Side-chain replacements in a minibinder against a YkgJ family protein

The starting design was an 88-residue helical minibinder set against a YkgJ family cysteine cluster protein from a Chloroflexota bacterium. All structures and binding effects described here were computed, not measured.

Target: MLFAIDNLPAAMSDPSKFPFKFNPSACETCRGECCRWGGYVWVTEEEIRAMAELMNLDLEAFADEYVKAAYGRLSLQERLREGEYHCCLFDPFNNRCLVYQARPEQCRTFPFWDAYRENYGLLLEICPGVSLKE

Starting design: QEFVFSEASEEIAAEIARNPELGRLVNGAIQMFHPGDFSEEQYRAIAQDILEELEKAGFDADLYDKLRKLSPREFLQYAAEVRFRARR

Backbone model:
């Protein structure tokens, strides 16, 4: 199945197709919940290159430190902190992503993922920017 | 085909909350639906890894057999629903 992003504007998935809305201003005071939940941040080679450039790291040095292979794809590494897996590029002291300006498409489009179209209860619990439409 | 939520599902949700390996696999599975272009074999692989973690955690063989009968996408949808109900 082809990912529909190629048929949409580059910024974000179409929010009008979701039963919830998202206020990005809430991210300014959020504890970084989406970076603290572990899992995989699927990345392309182009995204890896952009993040490496932002951090002023040679591509291979960045990939060796921050990237892993999983299930036939590339993902950012995670870091185990006090029993929780965080994204390896999340700064828990300042609650921010170290590569925010170059963050991958997965992070740019959150919370408007197809997986949440019909199963969005978790978003209402964890993301302070998500609320139901009127 | 629909798996009915039960007391076992609440126990799985509690295990997700306290088992970081299971938690990251379940979150990773949800994240495979975005971008959504993973193959059925890749979906099956992460579903199998989740089942193996549940087995290590001592979940009942009868529940395990029911979950194994789900397609990979059905299993991952179930995982997403129990992730929502996981206590924090």
């Amino acid at each position: 199945m082809l990912f529909a992003i190629d048929n949409l504007p580059a910024a974000m998935s179409d929010p009008s197709k979701f039963p919830f809305k998202f206020n990005p201003s809430a991210c300014e005071t959020c504890r970084g919940e989406c970076c603290r939940w572990g899992g995989y941040v699927w990345v392309t080679e182009e995204e890896i290159r952009a993040m490496a450039e932002l951090m002023n790291l040679d591509l291979e040095a960045f990939a060796d430190e921050y990237v892993k292979a999983a299930y036939g794809r590339l993902s950012l590494q995670e870091r185990l902190r006090e029993g929780e897996y965080h994204c390896c590029l999340f700064d828990p002291f300042n609650n921010r992503c170290l590569v925010y300006q170059a963050r991958p498409e997965q992070c740019r489009t959150f919370p408007f993922w197809d997986a949440y179209r019909e199963n969005y209860g978790l978003l209402l619990e964890i993301c302070p920017g998500v609320s139901l439409k009127e | 085909q629909e798996f009915v939520f039960s007391e076992a599902s609440e126990e799985i949700a509690a295990e997700i909350a306290r088992n970081p390996e299971l938690g990251r696999l379940v979150n990773g599975a949800i994240q495979m639906f975005h971008p959504g272009d993973f193959s059925e074999e890749q979906y099956r692989a992460i579903a199998q890894d989740i089942l193996e973690e549940l087995e290590k955690a001592g979940f009942d063989a009868d529940l395990y057999d029911k979950l194994r009968k789900l397609s990979p996408r059905e299993f991952l949808q179930y995982a997403a629903e129990v992730r929502f109900r996981a206590r924090r």

Binder helix 2 ran from target Tyr85 across an aromatic surface formed by Trp37, Tyr40, Trp42 and Trp113. The following loop met target Arg73, helix 3 covered target Tyr71, and helix 5 reached target Gly121 and Leu122.

The first variant changed glutamine 31 and alanine 45 to glutamate. Gln31 had hydrogen-bonded to the backbone of target Tyr40, and Ala45 had rested on target Tyr71. Predicted binding was essentially unchanged, so the starting design remained the current lead. Both contacts survived, and Glu31 added a hydrogen bond to target Trp37, perhaps offset by the cost of partly burying a charge.

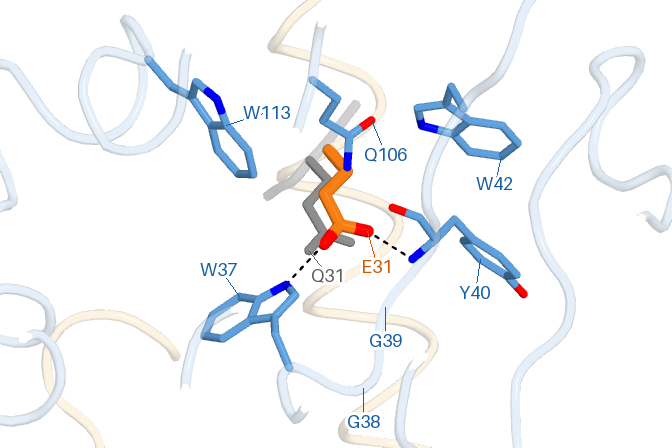
Glutamine 31 to glutamate, with the old side chain gray, the new one orange, and target residues including Trp37, Tyr40 and Trp113 blue. In every panel, a dashed line is a polar contact in that particular model; some don't hold up in repeat predictions, and the text doesn't count them.

Next, glutamate 21 went to phenylalanine and glutamine 77 to arginine. Glu21 had hydrogen-bonded to target Tyr85, while Gln77 had grazed target Asn119. The modelled interface held level. Phe21 only brushed Tyr85 and Arg77 found no lasting partner, suggesting that neither original contact was essential.

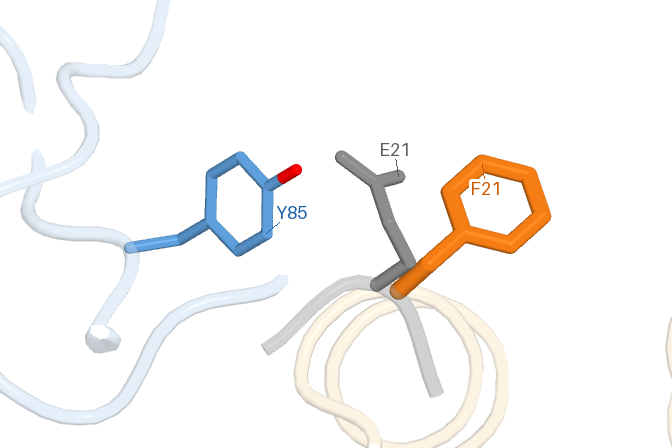
Glutamate 21 to phenylalanine, beside target Tyr85.

Asparagine 27 to histidine was paired with phenylalanine 38 to tyrosine. Asn27 had bonded to the backbone of target Trp37, and Phe38 had lain against target Trp42 and Arg73. Predicted binding was far weaker. The binder could not be placed reliably, so no contacts explain the loss.

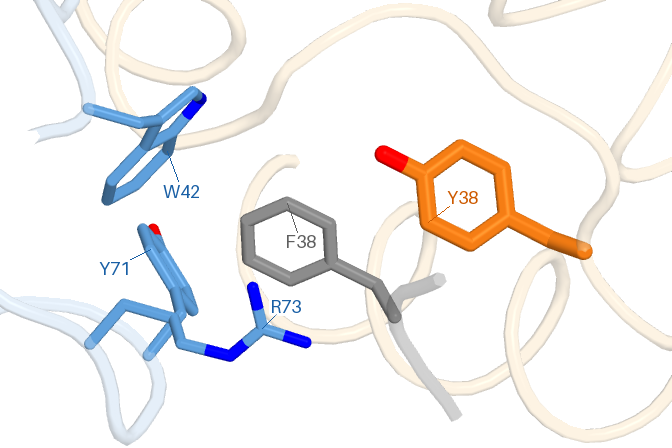
Phenylalanine 38 to tyrosine, laid onto the earlier pose near target Trp42, Tyr71 and Arg73.

Isoleucine 30 to leucine and glutamate 81 to glutamine altered light contacts, with target Ala115 and Tyr116 for the first and Asn119 for the second. Little changed in predicted binding. Leu30 still skimmed Ala115 and Gln81 had no stable contact, consistent with mild replacements at the rim.

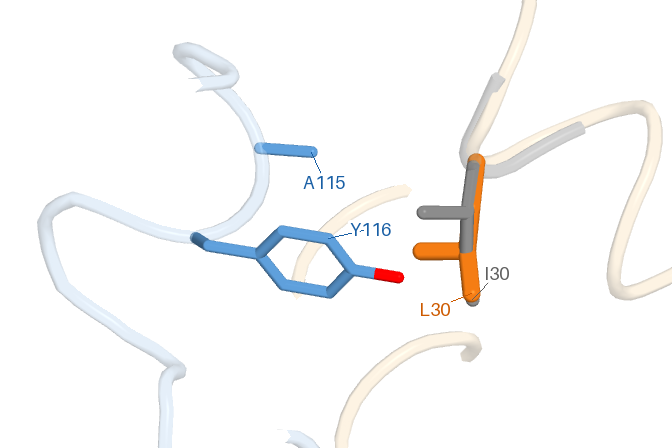
Isoleucine 30 to leucine, near target Ala115 and Tyr116.

Another variant took methionine 32 to phenylalanine and arginine 88 to isoleucine. Met32 had leaned on target Trp42, and Arg88 on target Trp37 and Ile126. The modelled interface deteriorated. Phe32 reached target Tyr40, Trp42 and Tyr71, but binder Gln31 lost its bond to Tyr40, and Ile88 merely grazed target Glu125. Crowding by the rigid ring or loss of the tail contacts could have been responsible.

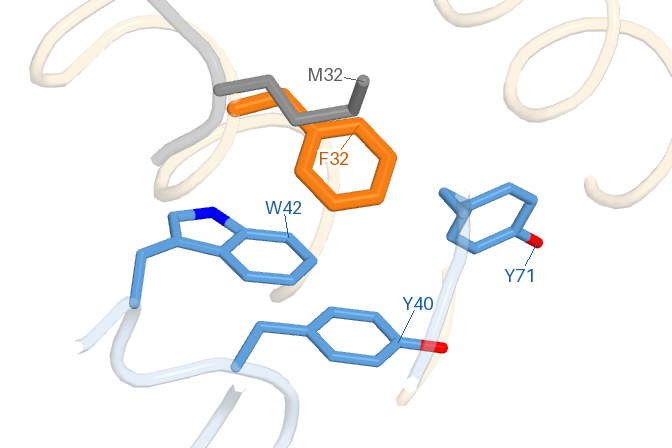
Methionine 32 to phenylalanine, among target Tyr40, Trp42 and Tyr71.

Histidine 34 to leucine came with phenylalanine 38 to aspartate. His34 had hydrogen-bonded to target Glu105 and Thr109, while Phe38 had covered target Trp42 and Arg73. Predicted binding weakened. Neither new residue held on to the target, and the binder shifted. Leucine cannot supply histidine's hydrogen bonds, nor aspartate a broad nonpolar face, so both may have contributed.

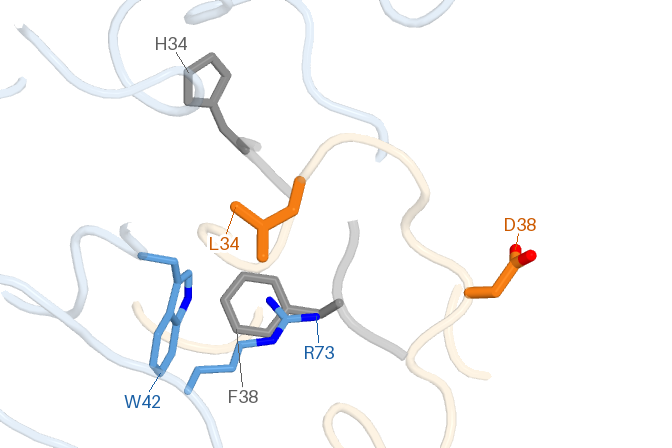
Histidine 34 to leucine and phenylalanine 38 to aspartate, with the old binder laid onto the new pose near target Trp42 and Arg73.

Proline 20 was then changed to isoleucine and glycine 28 to proline. Pro20 had touched target Gly83 and Tyr85, and Gly28 had lain just within reach of target Gly39, Tyr40 and Trp42. The result was a poorer modelled interface. Ile20 gained target Leu80, but the pose moved, leaving Pro28 near target Tyr116 and breaking the bond from binder His34 to target Thr109. Proline lacks a backbone amide hydrogen and may have distorted helix 2.

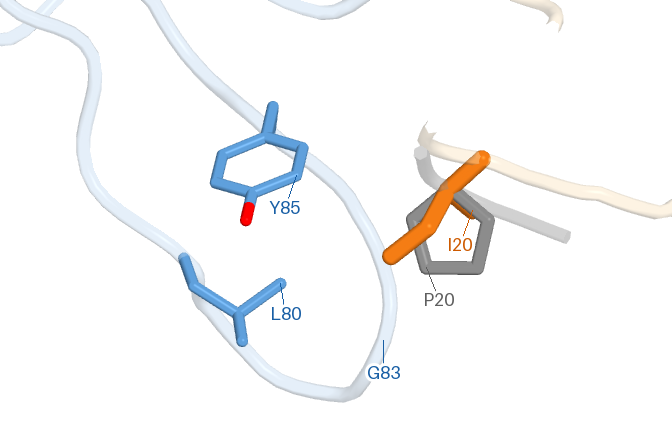
Proline 20 to isoleucine, with target Leu80, Gly83 and Tyr85.

Alanine 45 and aspartate 49 both went to methionine. Each had touched target Tyr71, Asp49 also through a hydrogen bond. Binding was predicted to be weaker. The methionines kept contact with the ring, but that bond vanished and binder Met32 left target Trp42. Extra nonpolar bulk apparently did not compensate.

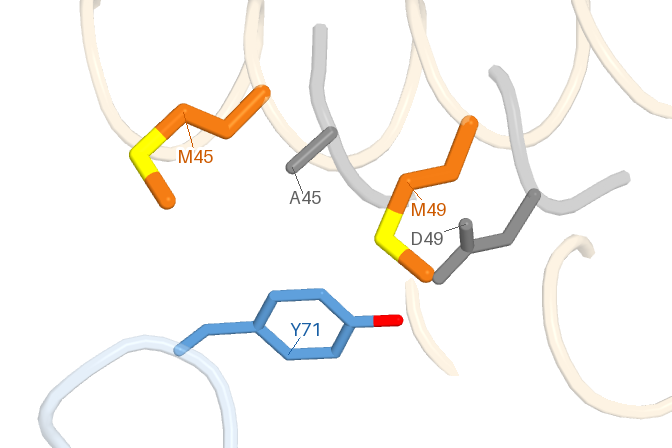
Alanine 45 and aspartate 49 to methionine, around target Tyr71.

Phenylalanine 38 to leucine was combined with glutamate 81 to lysine. Phe38 had spanned target Trp42 and Arg73, and Glu81 had brushed target Asn119. This variant's modelled interface deteriorated. Lys81 stayed marginal, Leu38 kept only Arg73, and binder His34 lost its bond to target Glu105. Leucine may have been too small to stand in for the ring.

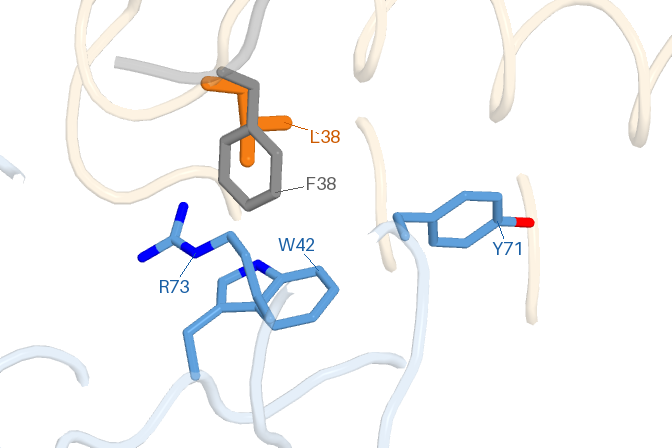
Phenylalanine 38 to leucine, near target Trp42, Tyr71 and Arg73.

Phenylalanine 33 to leucine accompanied isoleucine 46 to methionine. Phe33 had had no regular partner, whereas Ile46 had met target Tyr71. Predicted binding stayed about the same, and neither replacement was kept. Leu33 remained uninvolved, and the longer Met46 added target Tyr40 without evident benefit.

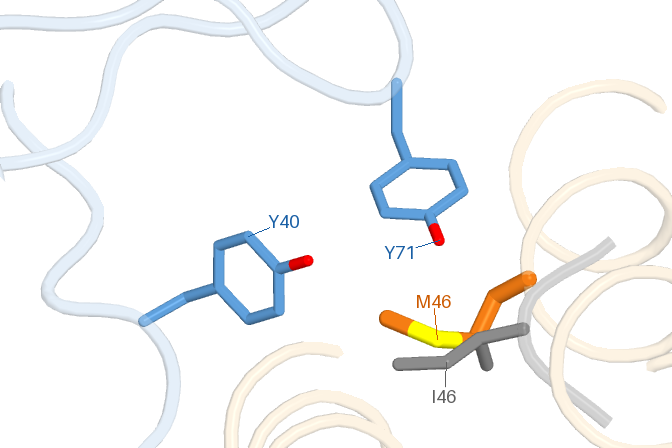
Isoleucine 46 to methionine, beside target Tyr40 and Tyr71.

Isoleucine 46 to methionine recurred alongside phenylalanine 84 to alanine. Ile46 had sat against target Tyr71, and Phe84 against target Gly121 and Leu122. The modelled interface improved, and this variant became the current lead. Met46 again added target Tyr40. Ala84 nestled against target Tyr116 and Asn119 and formed backbone-to-backbone hydrogen bonds with Gly121 and Leu122, while binder Ala86 also bonded to Leu122. Removing the ring probably let the main chains approach, although the alanine was never tested without Met46.

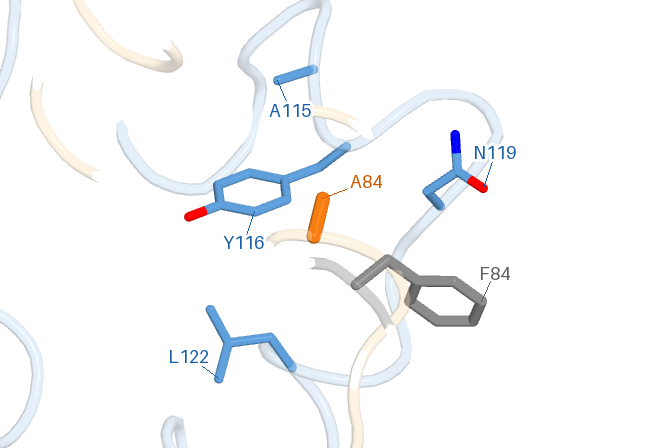
Phenylalanine 84 to alanine, with the old binder laid onto the new pose near target Tyr116, Asn119 and Leu122.

On that background, arginine 24 went to tryptophan and phenylalanine 38 to tyrosine. Arg24 had formed a salt bridge with target Glu78 and lain along Tyr85, while Phe38 had contacted target Trp42 and Arg73. Predicted binding fell sharply. Trp24 found no partner, the pose shifted, and binder Glu21 lost target Tyr85. Tyr38 kept both neighbours and hydrogen-bonded to Trp42. The lost salt bridge is a plausible cause, but Tyr38 had now appeared in two severe losses and could not be cleared.

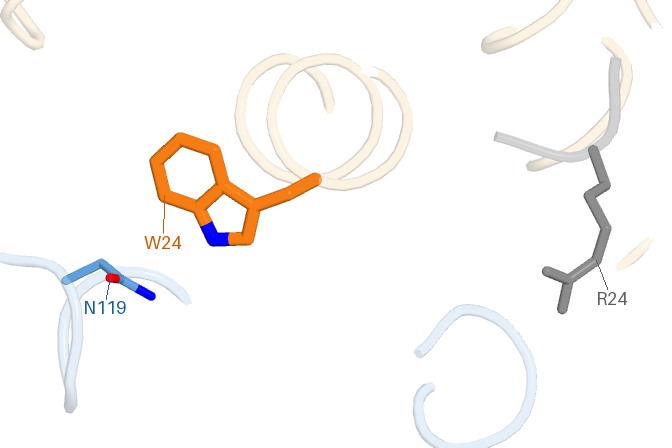
Arginine 24 to tryptophan, with the old binder laid onto the new pose and target Asn119 drawn.

Aspartate 37 to asparagine was tried with alanine 84 to serine. Asp37 had made a salt bridge to target Arg73, and Ala84 had bonded to the target backbone at Gly121 and Leu122. The modelled interface was comparable, leaving the current lead in place. Asn37 hydrogen-bonded to Arg73 and Ser84 preserved alanine's contacts, suggesting that a neutral partner and another small residue sufficed.

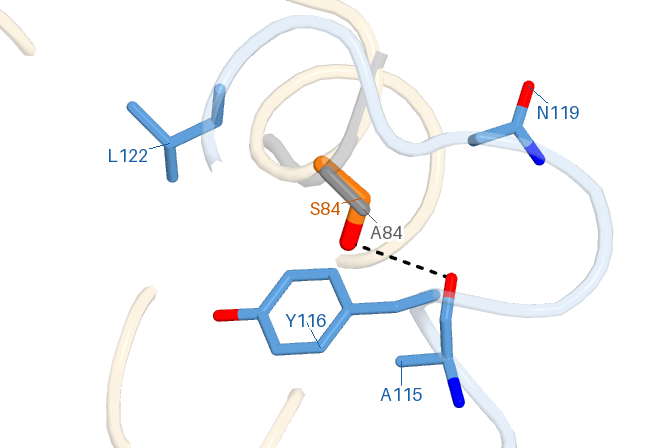
Alanine 84 to serine, among target Ala115, Tyr116, Asn119 and Leu122.

Serine 6 to glutamate and proline 35 to alanine followed. Ser6 had made no lasting contact, and Pro35 only grazed target Arg73 in the current lead. Predicted binding was stronger, and both replacements were carried forward. Glu6 stayed off the interface, Ala35 settled on target Trp42, and the backbone of binder Gly36 bonded to Arg73. Binder Met32 moved from Trp42 to target Tyr71, and binder Gln31 lost its bond to Trp42. Removing proline may have relaxed the end of the helix, though the two replacements were not separated.

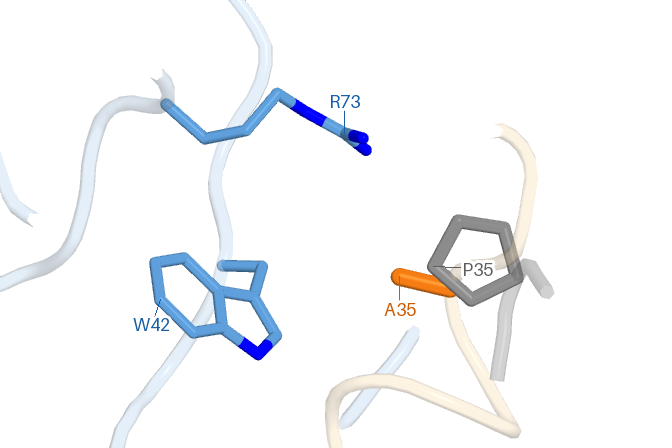
Proline 35 to alanine, with target Trp42 and Arg73.

Methionine 32 to leucine was joined by arginine 85 to aspartate. The old residues had touched target Tyr71 and Asn119, respectively. Against the current lead, the modelled interface deteriorated. Asp85 retained Asn119, but Leu32 left Tyr71 and only skimmed target Trp42. Flexible methionine may fit here better than either leucine or phenylalanine, though the charge reversal could also have mattered.

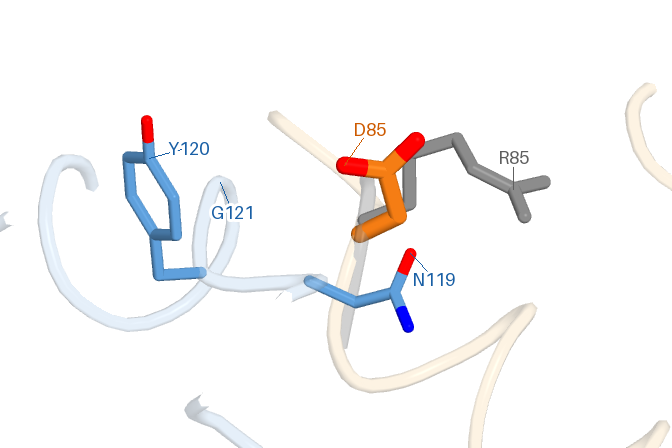
Arginine 85 to aspartate, near target Asn119, Tyr120 and Gly121.

Glutamine 77 went to valine and glutamate 81 to glutamine. Gln77 had lacked a stable contact, and Glu81 had lightly touched target Asn119. No clear difference in predicted binding emerged. Both new residues stayed just as peripheral, which probably explains the indifference.

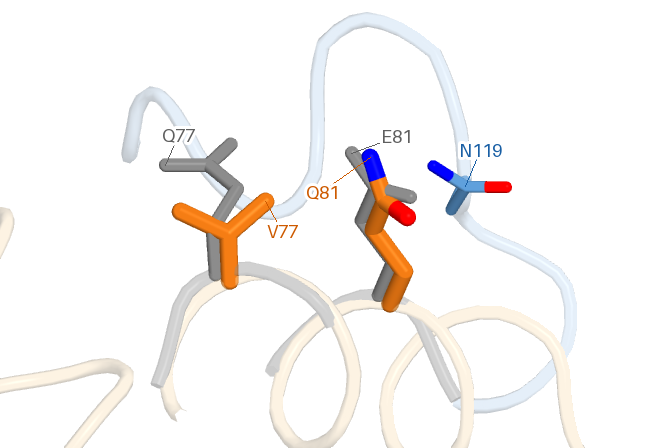
Glutamate 81 to glutamine and glutamine 77 to valine, near target Asn119.

The best design overall carried serine 6 to glutamate, proline 35 to alanine, isoleucine 46 to methionine and phenylalanine 84 to alanine. Its interface was modelled with confidence, and its predicted binding was far stronger than at the start.

Final design: QEFVFEEASEEIAAEIARNPELGRLVNGAIQMFHAGDFSEEQYRAMAQDILEELEKAGFDADLYDKLRKLSPREFLQYAAEVRARARR

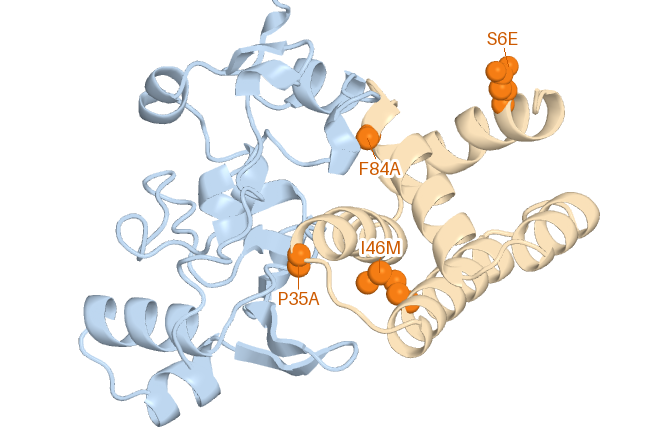
The final complex, with the target pale blue, the binder pale orange and the replaced side chains as orange spheres.

For this target, the predictions favor a helix laid across the aromatic surface and held by polar anchors: binder Arg24 to target Glu78, binder Asn27 and Gln31 to the target backbone at Trp37 and Tyr40, and binder His34 to target Glu105 and Thr109. They favor phenylalanine at binder position 38 against target Trp42 and Arg73, with flexible methionines at 32 and 46 and a hydrogen-bonding aspartate at 49 around target Tyr71. Small residues appear to suit binder positions 35 and 84, where the nearby main chain can then bond to the target.

Binder positions 21, 30, 33, 37, 77 and 81 tolerated change, as did glutamate at 31 and 45. Because replacements came in pairs, individual blame is uncertain, but the predictions argue against replacing binder Phe38, even with tyrosine, putting proline in the middle of helix 2, or trading the polar anchors at 24, 34 and 49 for hydrophobic side chains.